Side chain swaps in a minibinder against a HicA toxin

The target is a HicA family toxin from a type II toxin-antitoxin system of Thermus thermophilus.

Target sequence: MPLRRRGASRHSPALRPRGGPYPVRLPCDLTGEELVQRLARLGYRVERQTGSHVRMTWEGPSGPHAITIPLHRPLKVGTLAGILKAVAEARGIDRKELQQLLDL

Starting binder sequence: DEYERMIAEVEREARERGFSEEQVRELAELLRKQARVSDGAFRFLYAYVLLMARKGAPPEEVVEKARQMAQ

Here is the predicted structure of the unmutated complex.
Amino acid sequence: MPLRRRGASRHSPALRPRGGPYPVRLPCDLTGEELVQRLARLGYRVERQTGSHVRMTWEGPSGPHAITIPLHRPLKVGTLAGILKAVAEARGIDRKELQQLLDL
Amino acid sequence: DEYERMIAEVEREARERGFSEEQVRELAELLRKQARVSDGAFRFLYAYVLLMARKGAPPEEVVEKARQMAQ
């Protein structure tokens, strides 16, 4: 997907390795900064930045939830998957729903 | 105030997307409930409902998920 879609390849779906029909492919070109901005639109707030990491918080009924986003360019797919899993669990939605909310 | 403008935006979008008046009223009620929890809770539900309505998700599914998110 370029920033919204990766314009460097007109065959983005065809360029992705076949992992199988069930796993939703995650972008391999999303930066940490882009993820921070997308999470901010969902109500996460930047609490502080420490070097190459940003701590974000979301206020919930049981208190704040915090996550840390590495500012890598790009995020490793495994790191992104872990962040999405943590956010989806904390928010009580499916990972696929979270990906739609984040335009991933 | 800002929250009420955002709720009105959700109400307008939901009506345009064919949500019933009962569904629109429930979404507004859930948003007001989340505003009493926290700003983040409100904004997450606002972003969810607005985006899913704009993408044409079935109204019943959007409302059910909004209930789950607002518990």
């Amino acid at each position: 997907m370029p920033l919204r879609r990766r314009g460097a390849s007109r065959h983005s779906p065809a360029l992705r390795p076949r992992g199988g029909p069930y796993p939703v492919r995650l972008p391999c070109d999303l930066t940490g900064e882009e993820l921070v901005q997308r999470l901010a639109r969902l109500g996460y707030r930047v609490e502080r930045q420490t070097g190459s990491h940003v701590r974000m918080t979301w206020e919930g009924p049981s208190g704040p939830h915090a996550i840390t986003i590495p500012l890598h360019r790009p995020l490793k797919v495994g790191t992104l998957a872990g962040i999405l899993k943590a956010v989806a669990e904390a928010r009580g939605i499916d990972r696929k729903e979270l990906q739609q909310l984040l335009d991933l | 105030d800002e929250y009420e403008r955002m709720i009105a935006e959700v109400e307008r979008e939901a009506r345009e997307r064919g949500f019933s008046e009962e569904q629109v009223r429930e979404l507004a009620e859930l948003l007001r409930k989340q505003a009493r929890v926290s700003d983040g809770a409100f904004r997450f539900l606002y972003a969810y409902v607005l985006l899913m309505a704009r993408k044409g998700a079935p109204p019943e599914e959007v409302v059910e998920k909004a209930r789950q998110m607002a518990q």

All structures and binding effects here are computed estimates, which only experiments could confirm.

With F to I at position 44, would the binder hold the target more firmly? In the starting design, our first baseline, F44 sits on helix 3 and touches the target's L42, W58, R91, I93 and L101.

Result: No, far less firmly, by prediction. The mutant has no reliable bound position, so the baseline stays. Isoleucine is smaller and branches near the backbone, and probably cannot cover the surface the ring does.

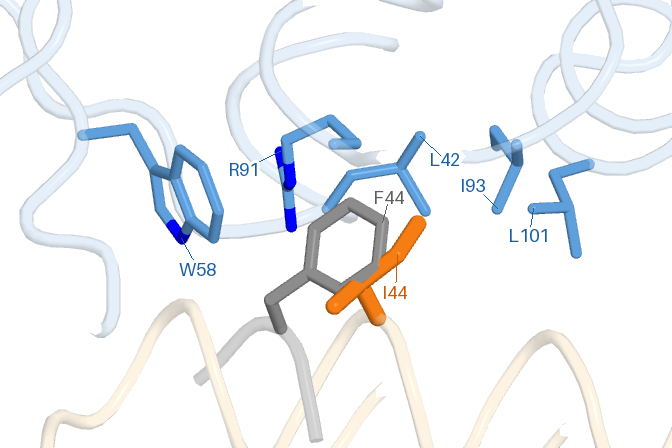
F to I at position 44, with the old side chain gray, the new one orange, and target residues L42, W58, R91, I93 and L101 blue. Dashes in these pictures mark polar contacts in a single prediction; some don't hold up in repeat predictions, and the text doesn't count them.

Should we prioritize F to M at position 44, putting a flexible chain against those same target residues?

Result: No, predicted binding falls. Methionine reaches the target's L42, W58 and R91 but loses I93 and L101. Being hydrophobic seems insufficient here without the breadth of the ring.

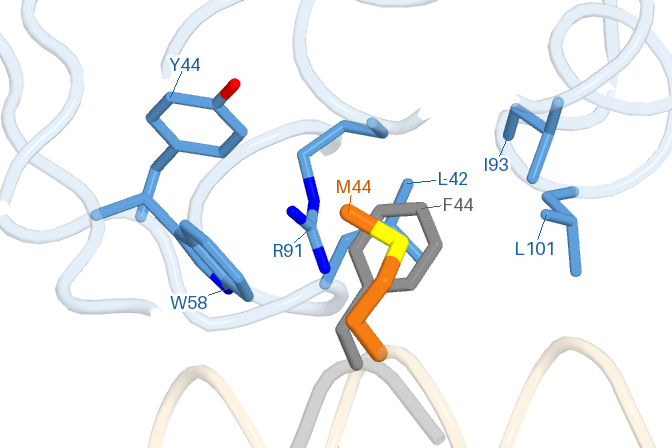
F to M at position 44, among target residues L42, Y44, W58, R91, I93 and L101.

Would M to L at position 6 tighten or loosen the grip? The binder's M6 lies on helix 1 and has no steady contact with the target.

Result: Tighten it, in the prediction, and this mutant becomes the baseline. Leucine has no steady contact either, so the interface does not explain the gain.

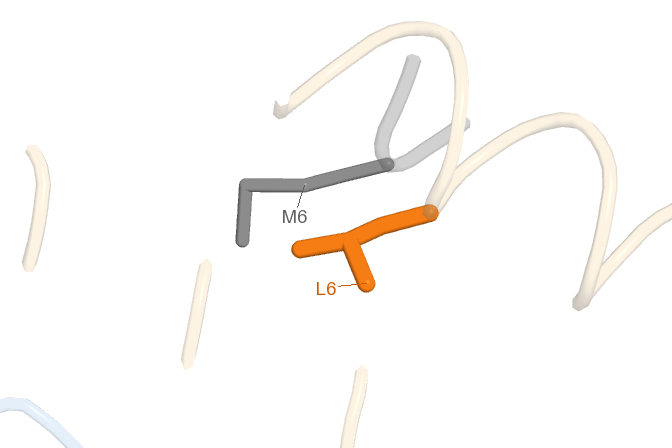
M to L at position 6, with no target residue close enough to draw.

Does pairing A to V at position 53 with P to K at position 58 improve or worsen binding? The binder's A53 is on helix 3 and P58 is in a loop, neither in steady contact with the target.

Result: It improves predicted binding, and both swaps join the baseline. Neither new residue engages the target, and the binder's R43 stops touching target G43. The contacts offer no reason for the gain, and neither swap can be credited alone.

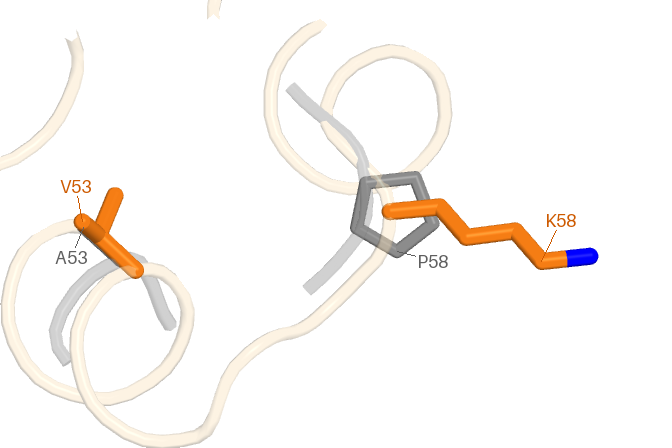
A to V at position 53 and P to K at position 58, with no target residue close enough to draw.

Suppose we introduce A to M at position 41, where the helix 3 alanine rests against the target's W58. Is binding predicted to drop?

Result: Yes, it is predicted to drop sharply. Methionine touches target W58, G60 and P61, and the binder's R43 regains target G43. However, binder F44 loses target W58, and binder V37 loses target G60. The longer chain probably crowds its neighbors out of a snug fit.

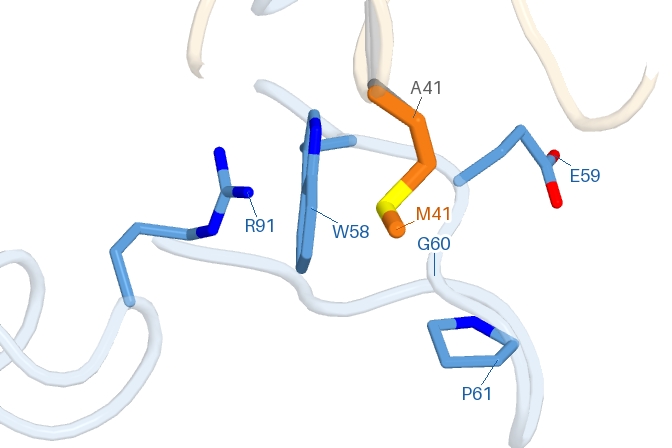
A to M at position 41, near target residues W58, E59, G60, P61 and R91.

With Y to F at position 48, would the binder hold on more firmly? In the baseline, this helix 3 tyrosine lies against the target's I93 and E97 and hydrogen bonds to E97.

Result: No, the predicted hold is about as firm as before, and tyrosine stays. Phenylalanine gives up the hydrogen bond but still touches target I93 and E97, and adds L101. The hydroxyl may be dispensable, or the added contact may make up for it.

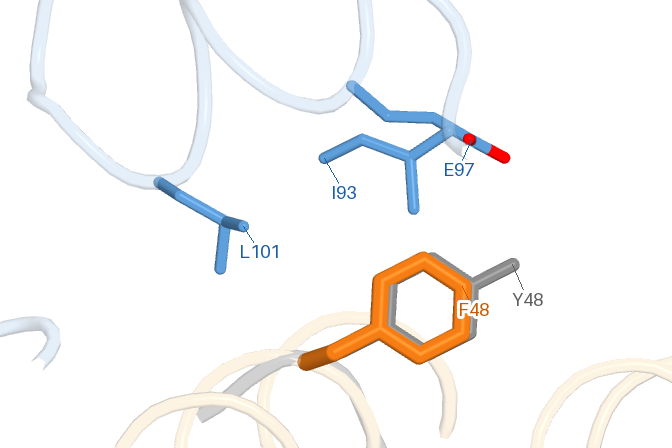
Y to F at position 48, beside target residues I93, E97 and L101.

Is K to I at position 65 worth prioritizing? From helix 4, the binder's K65 hydrogen bonds to the backbone of target G92 and leans on I93.

Result: No, predicted binding falls steeply, and no dependable complex emerges. Isoleucine has neither lysine's reach nor its charged amino group, which suggests that a long, polar side chain helps anchor this helix.

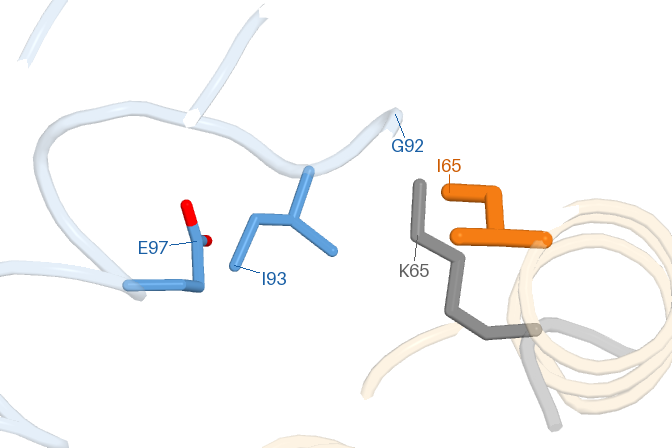
K to I at position 65, near target residues G92, I93 and E97.

Would V to R at position 37, together with K to E at position 65, tighten or loosen the grip? The binder's V37, on helix 2, touches the target's loop residues G60 and P61, while K65 meets target G92 and I93.

Result: Loosen it greatly, by prediction, leaving the bound position uncertain. Arginine may be too bulky beside the loop. Glutamate cannot donate lysine's hydrogen bond and may repel target E97. Either swap, or both, could be responsible.

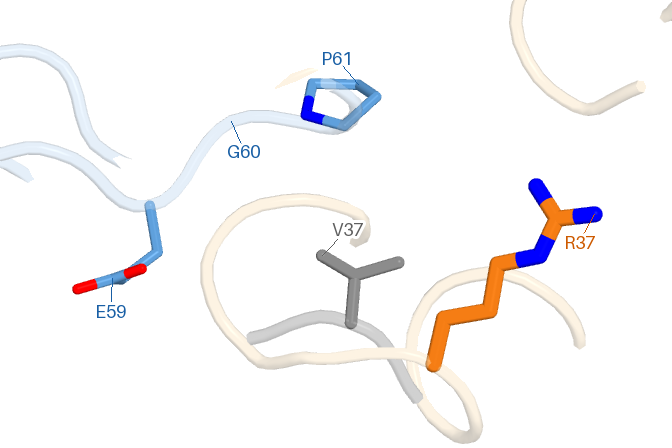
V to R at position 37, beside target residues E59, G60 and P61.

Does M to K at position 52 improve or worsen binding? This helix 3 methionine only grazes the target's E97 and Q100.

Result: It improves predicted binding and enters the baseline. Lysine forms a salt bridge with target E97, although the binder's K55 loses a hydrogen bond to target Q100. Pairing opposite charges is apparently worth that loss.

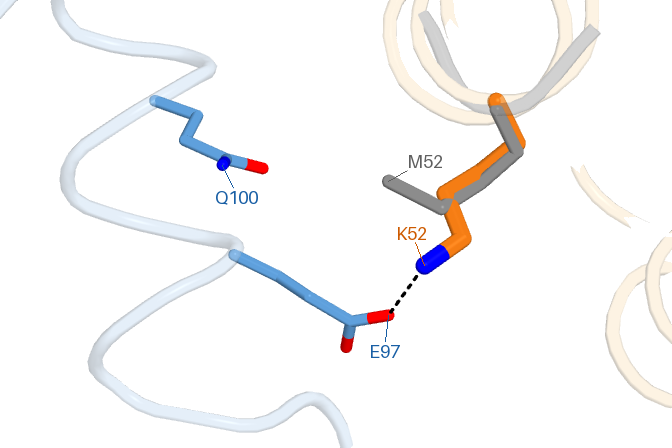
M to K at position 52, with target residues E97 and Q100.

Assume we make K to W at position 52, replacing the lysine that pairs with target E97. Is binding expected to drop?

Result: Yes, a large drop is predicted. Tryptophan just brushes E97, and the binder shifts on the target. Its Y48 trades target I93 for L101, its V37 leaves target G60, and its K65 loses the bond to target G92. The missing charge and added bulk may both contribute.

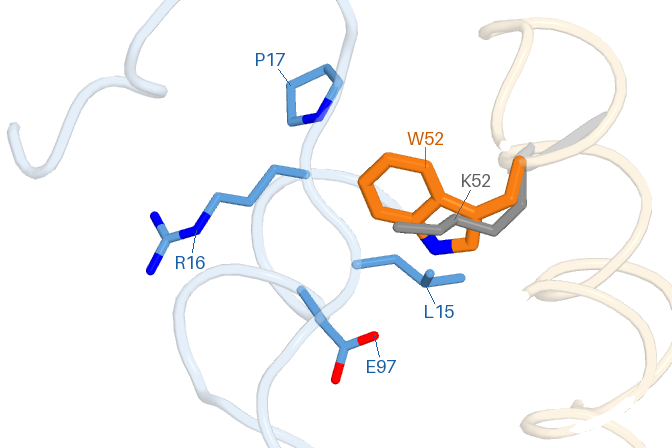
K to W at position 52, with the old binder overlaid on the new pose, near target residues L15, R16, P17 and E97.

Would A to V at position 41 give a firmer hold? The baseline's alanine still sits against target W58.

Result: No, the modelled hold is less firm. Valine touches target W58, G60 and P61, but the binder's V37 loses G60 and P61, and its S38 no longer rests against target E59. As with methionine, a larger residue here seems to gain contacts at its neighbors' expense.

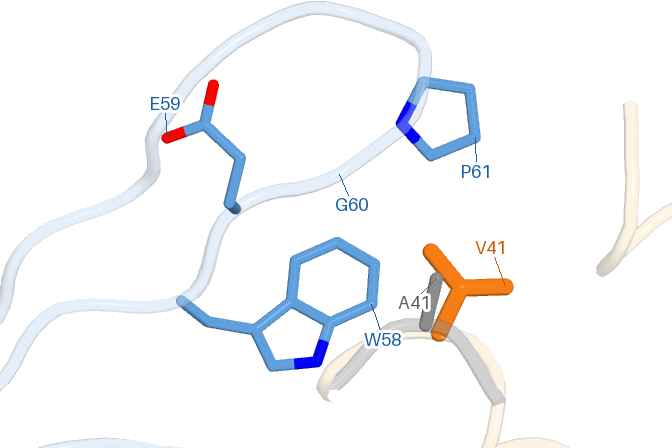
A to V at position 41, near target residues W58, E59, G60 and P61.

Should Q to M at position 34 get priority when choosing binders to make? This helix 2 glutamine makes only glancing contact with the target's P61.

Result: Yes, predicted binding rises, and the mutant becomes the baseline. Methionine settles against P61, and the backbone of the binder's Q71 gains a hydrogen bond to target S62. A nonpolar chain likely suits the proline ring better than a polar amide does.

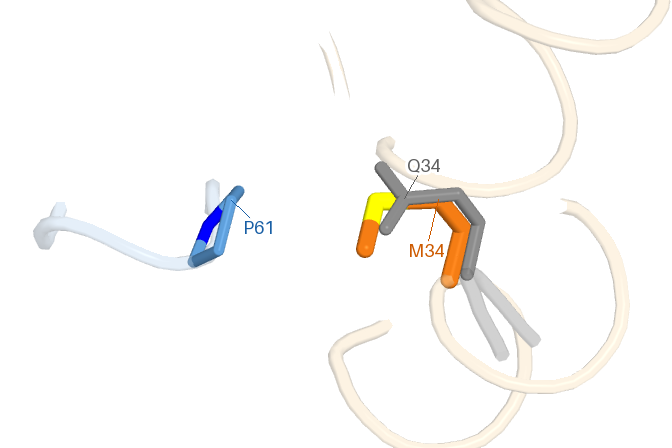
Q to M at position 34, beside target residue P61.

Would E to L at position 13, plus A to R at position 47, tighten or loosen the grip? The binder's E13, on helix 1, has no steady target contact, and its A47, on helix 3, skims target L42 and L101.

Result: Likely neither, by prediction, so the baseline stands. Leucine makes no steady contact. Arginine touches target R41 and L42 and hydrogen bonds to the R41 backbone, but also brings positive charges close together. Those effects may cancel, though the paired swaps leave this unsettled.

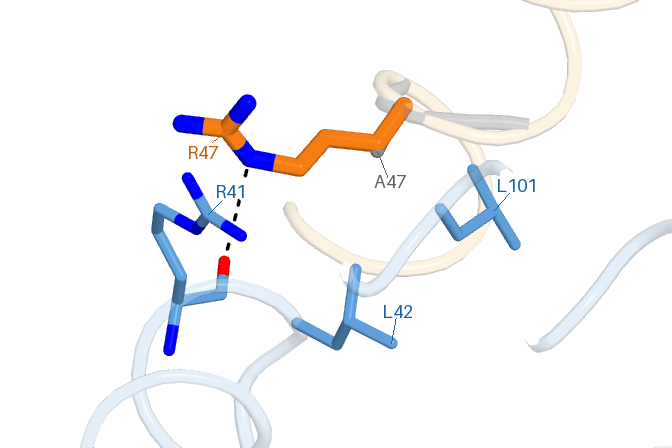
A to R at position 47, near target residues R41, L42 and L101.

Does Y to M at position 48 improve or worsen binding? The baseline's tyrosine touches target I93 and E97 and hydrogen bonds to the latter.

Result: It worsens predicted binding. Methionine touches target I93, E97 and L101, while the binder's K65 exchanges its bond to target G92 for a salt bridge with E97. Phenylalanine reaches the same residues without a penalty in the earlier mutant, so the aromatic ring probably matters more than the hydroxyl.

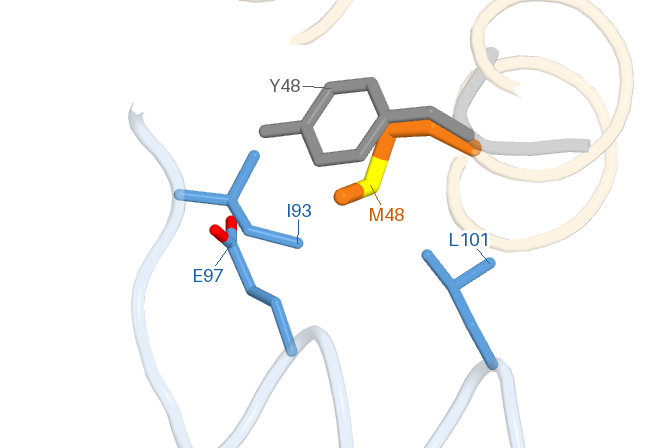
Y to M at position 48, beside target residues I93, E97 and L101.

Suppose we introduce V to A at position 10, a helix 1 site with no steady target contact. Is binding predicted to drop?

Result: No, it is predicted to stay about level, and valine is kept. Alanine also makes no steady contact, which fits a position away from the interface.

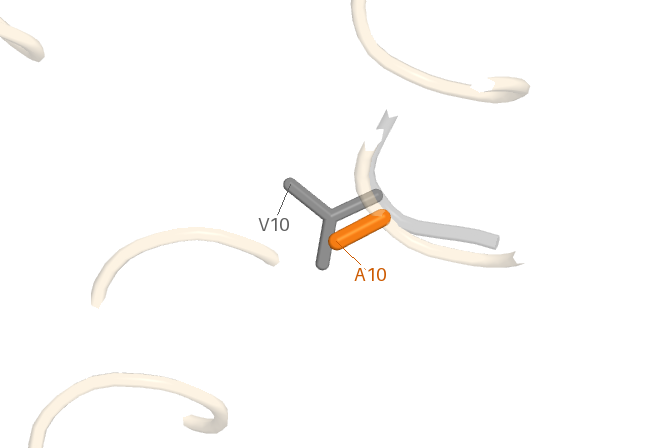
V to A at position 10, with no target residue close enough to draw.

With F to V at position 44 and K to E at position 55, would the binder hold more firmly? Both are on helix 3, where F44 spans target L42, W58, R91, I93 and L101, and K55 only brushes target Q100.

Result: No, the computed hold is far weaker. Valine keeps only target R91, which also gains a hydrogen bond with the backbone of binder G40. Glutamate still just brushes Q100. Losing the ring is a plausible cause, given the other position 44 mutants, but the charge reversal is not tested separately.

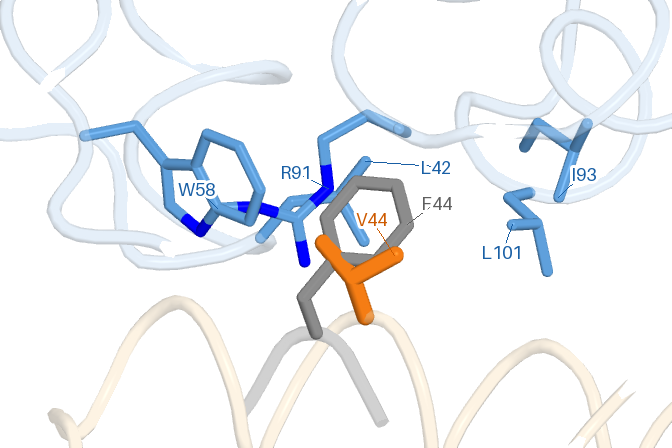
F to V at position 44, among target residues L42, W58, R91, I93 and L101.

The best design overall carries M to L at position 6, Q to M at position 34, M to K at position 52, A to V at position 53 and P to K at position 58. It is predicted to bind far better than the start, with a confidently modelled interface.

Final binder sequence: DEYERLIAEVEREARERGFSEEQVRELAELLRKMARVSDGAFRFLYAYVLLKVRKGAKPEEVVEKARQMAQ

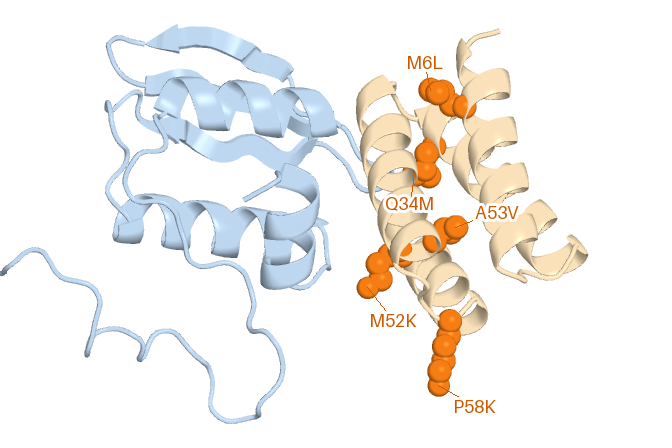
The whole final complex, with the target pale blue, the binder pale orange, and side chains that differ from the start as orange spheres.

For this target, the predictions favor a hydrophobic center on the binder's helix 3. That means phenylalanine at position 44 against target L42, W58, R91, I93 and L101, a small alanine at 41 beside target W58, and tyrosine or phenylalanine at 48 against target I93 and E97. Around it, they favor lysine at 52 to pair with target E97, lysine at 65 to reach the backbone of target G92, and methionine at 34 on target P61, which binder V37 also touches.

The final model also has hydrogen bonds from binder S38, G40 and Q71 to target E59, W58 and S62 respectively, and nonpolar contacts from binder L51 and M69, though no mutant tests these positions. The swaps at 6, 53 and 58 come with predicted gains that no direct contact explains.

The predictions argue against replacing the rings at 44 or 48 with nonaromatic chains, enlarging position 41, putting tryptophan at 52 or giving up the lysine at 65.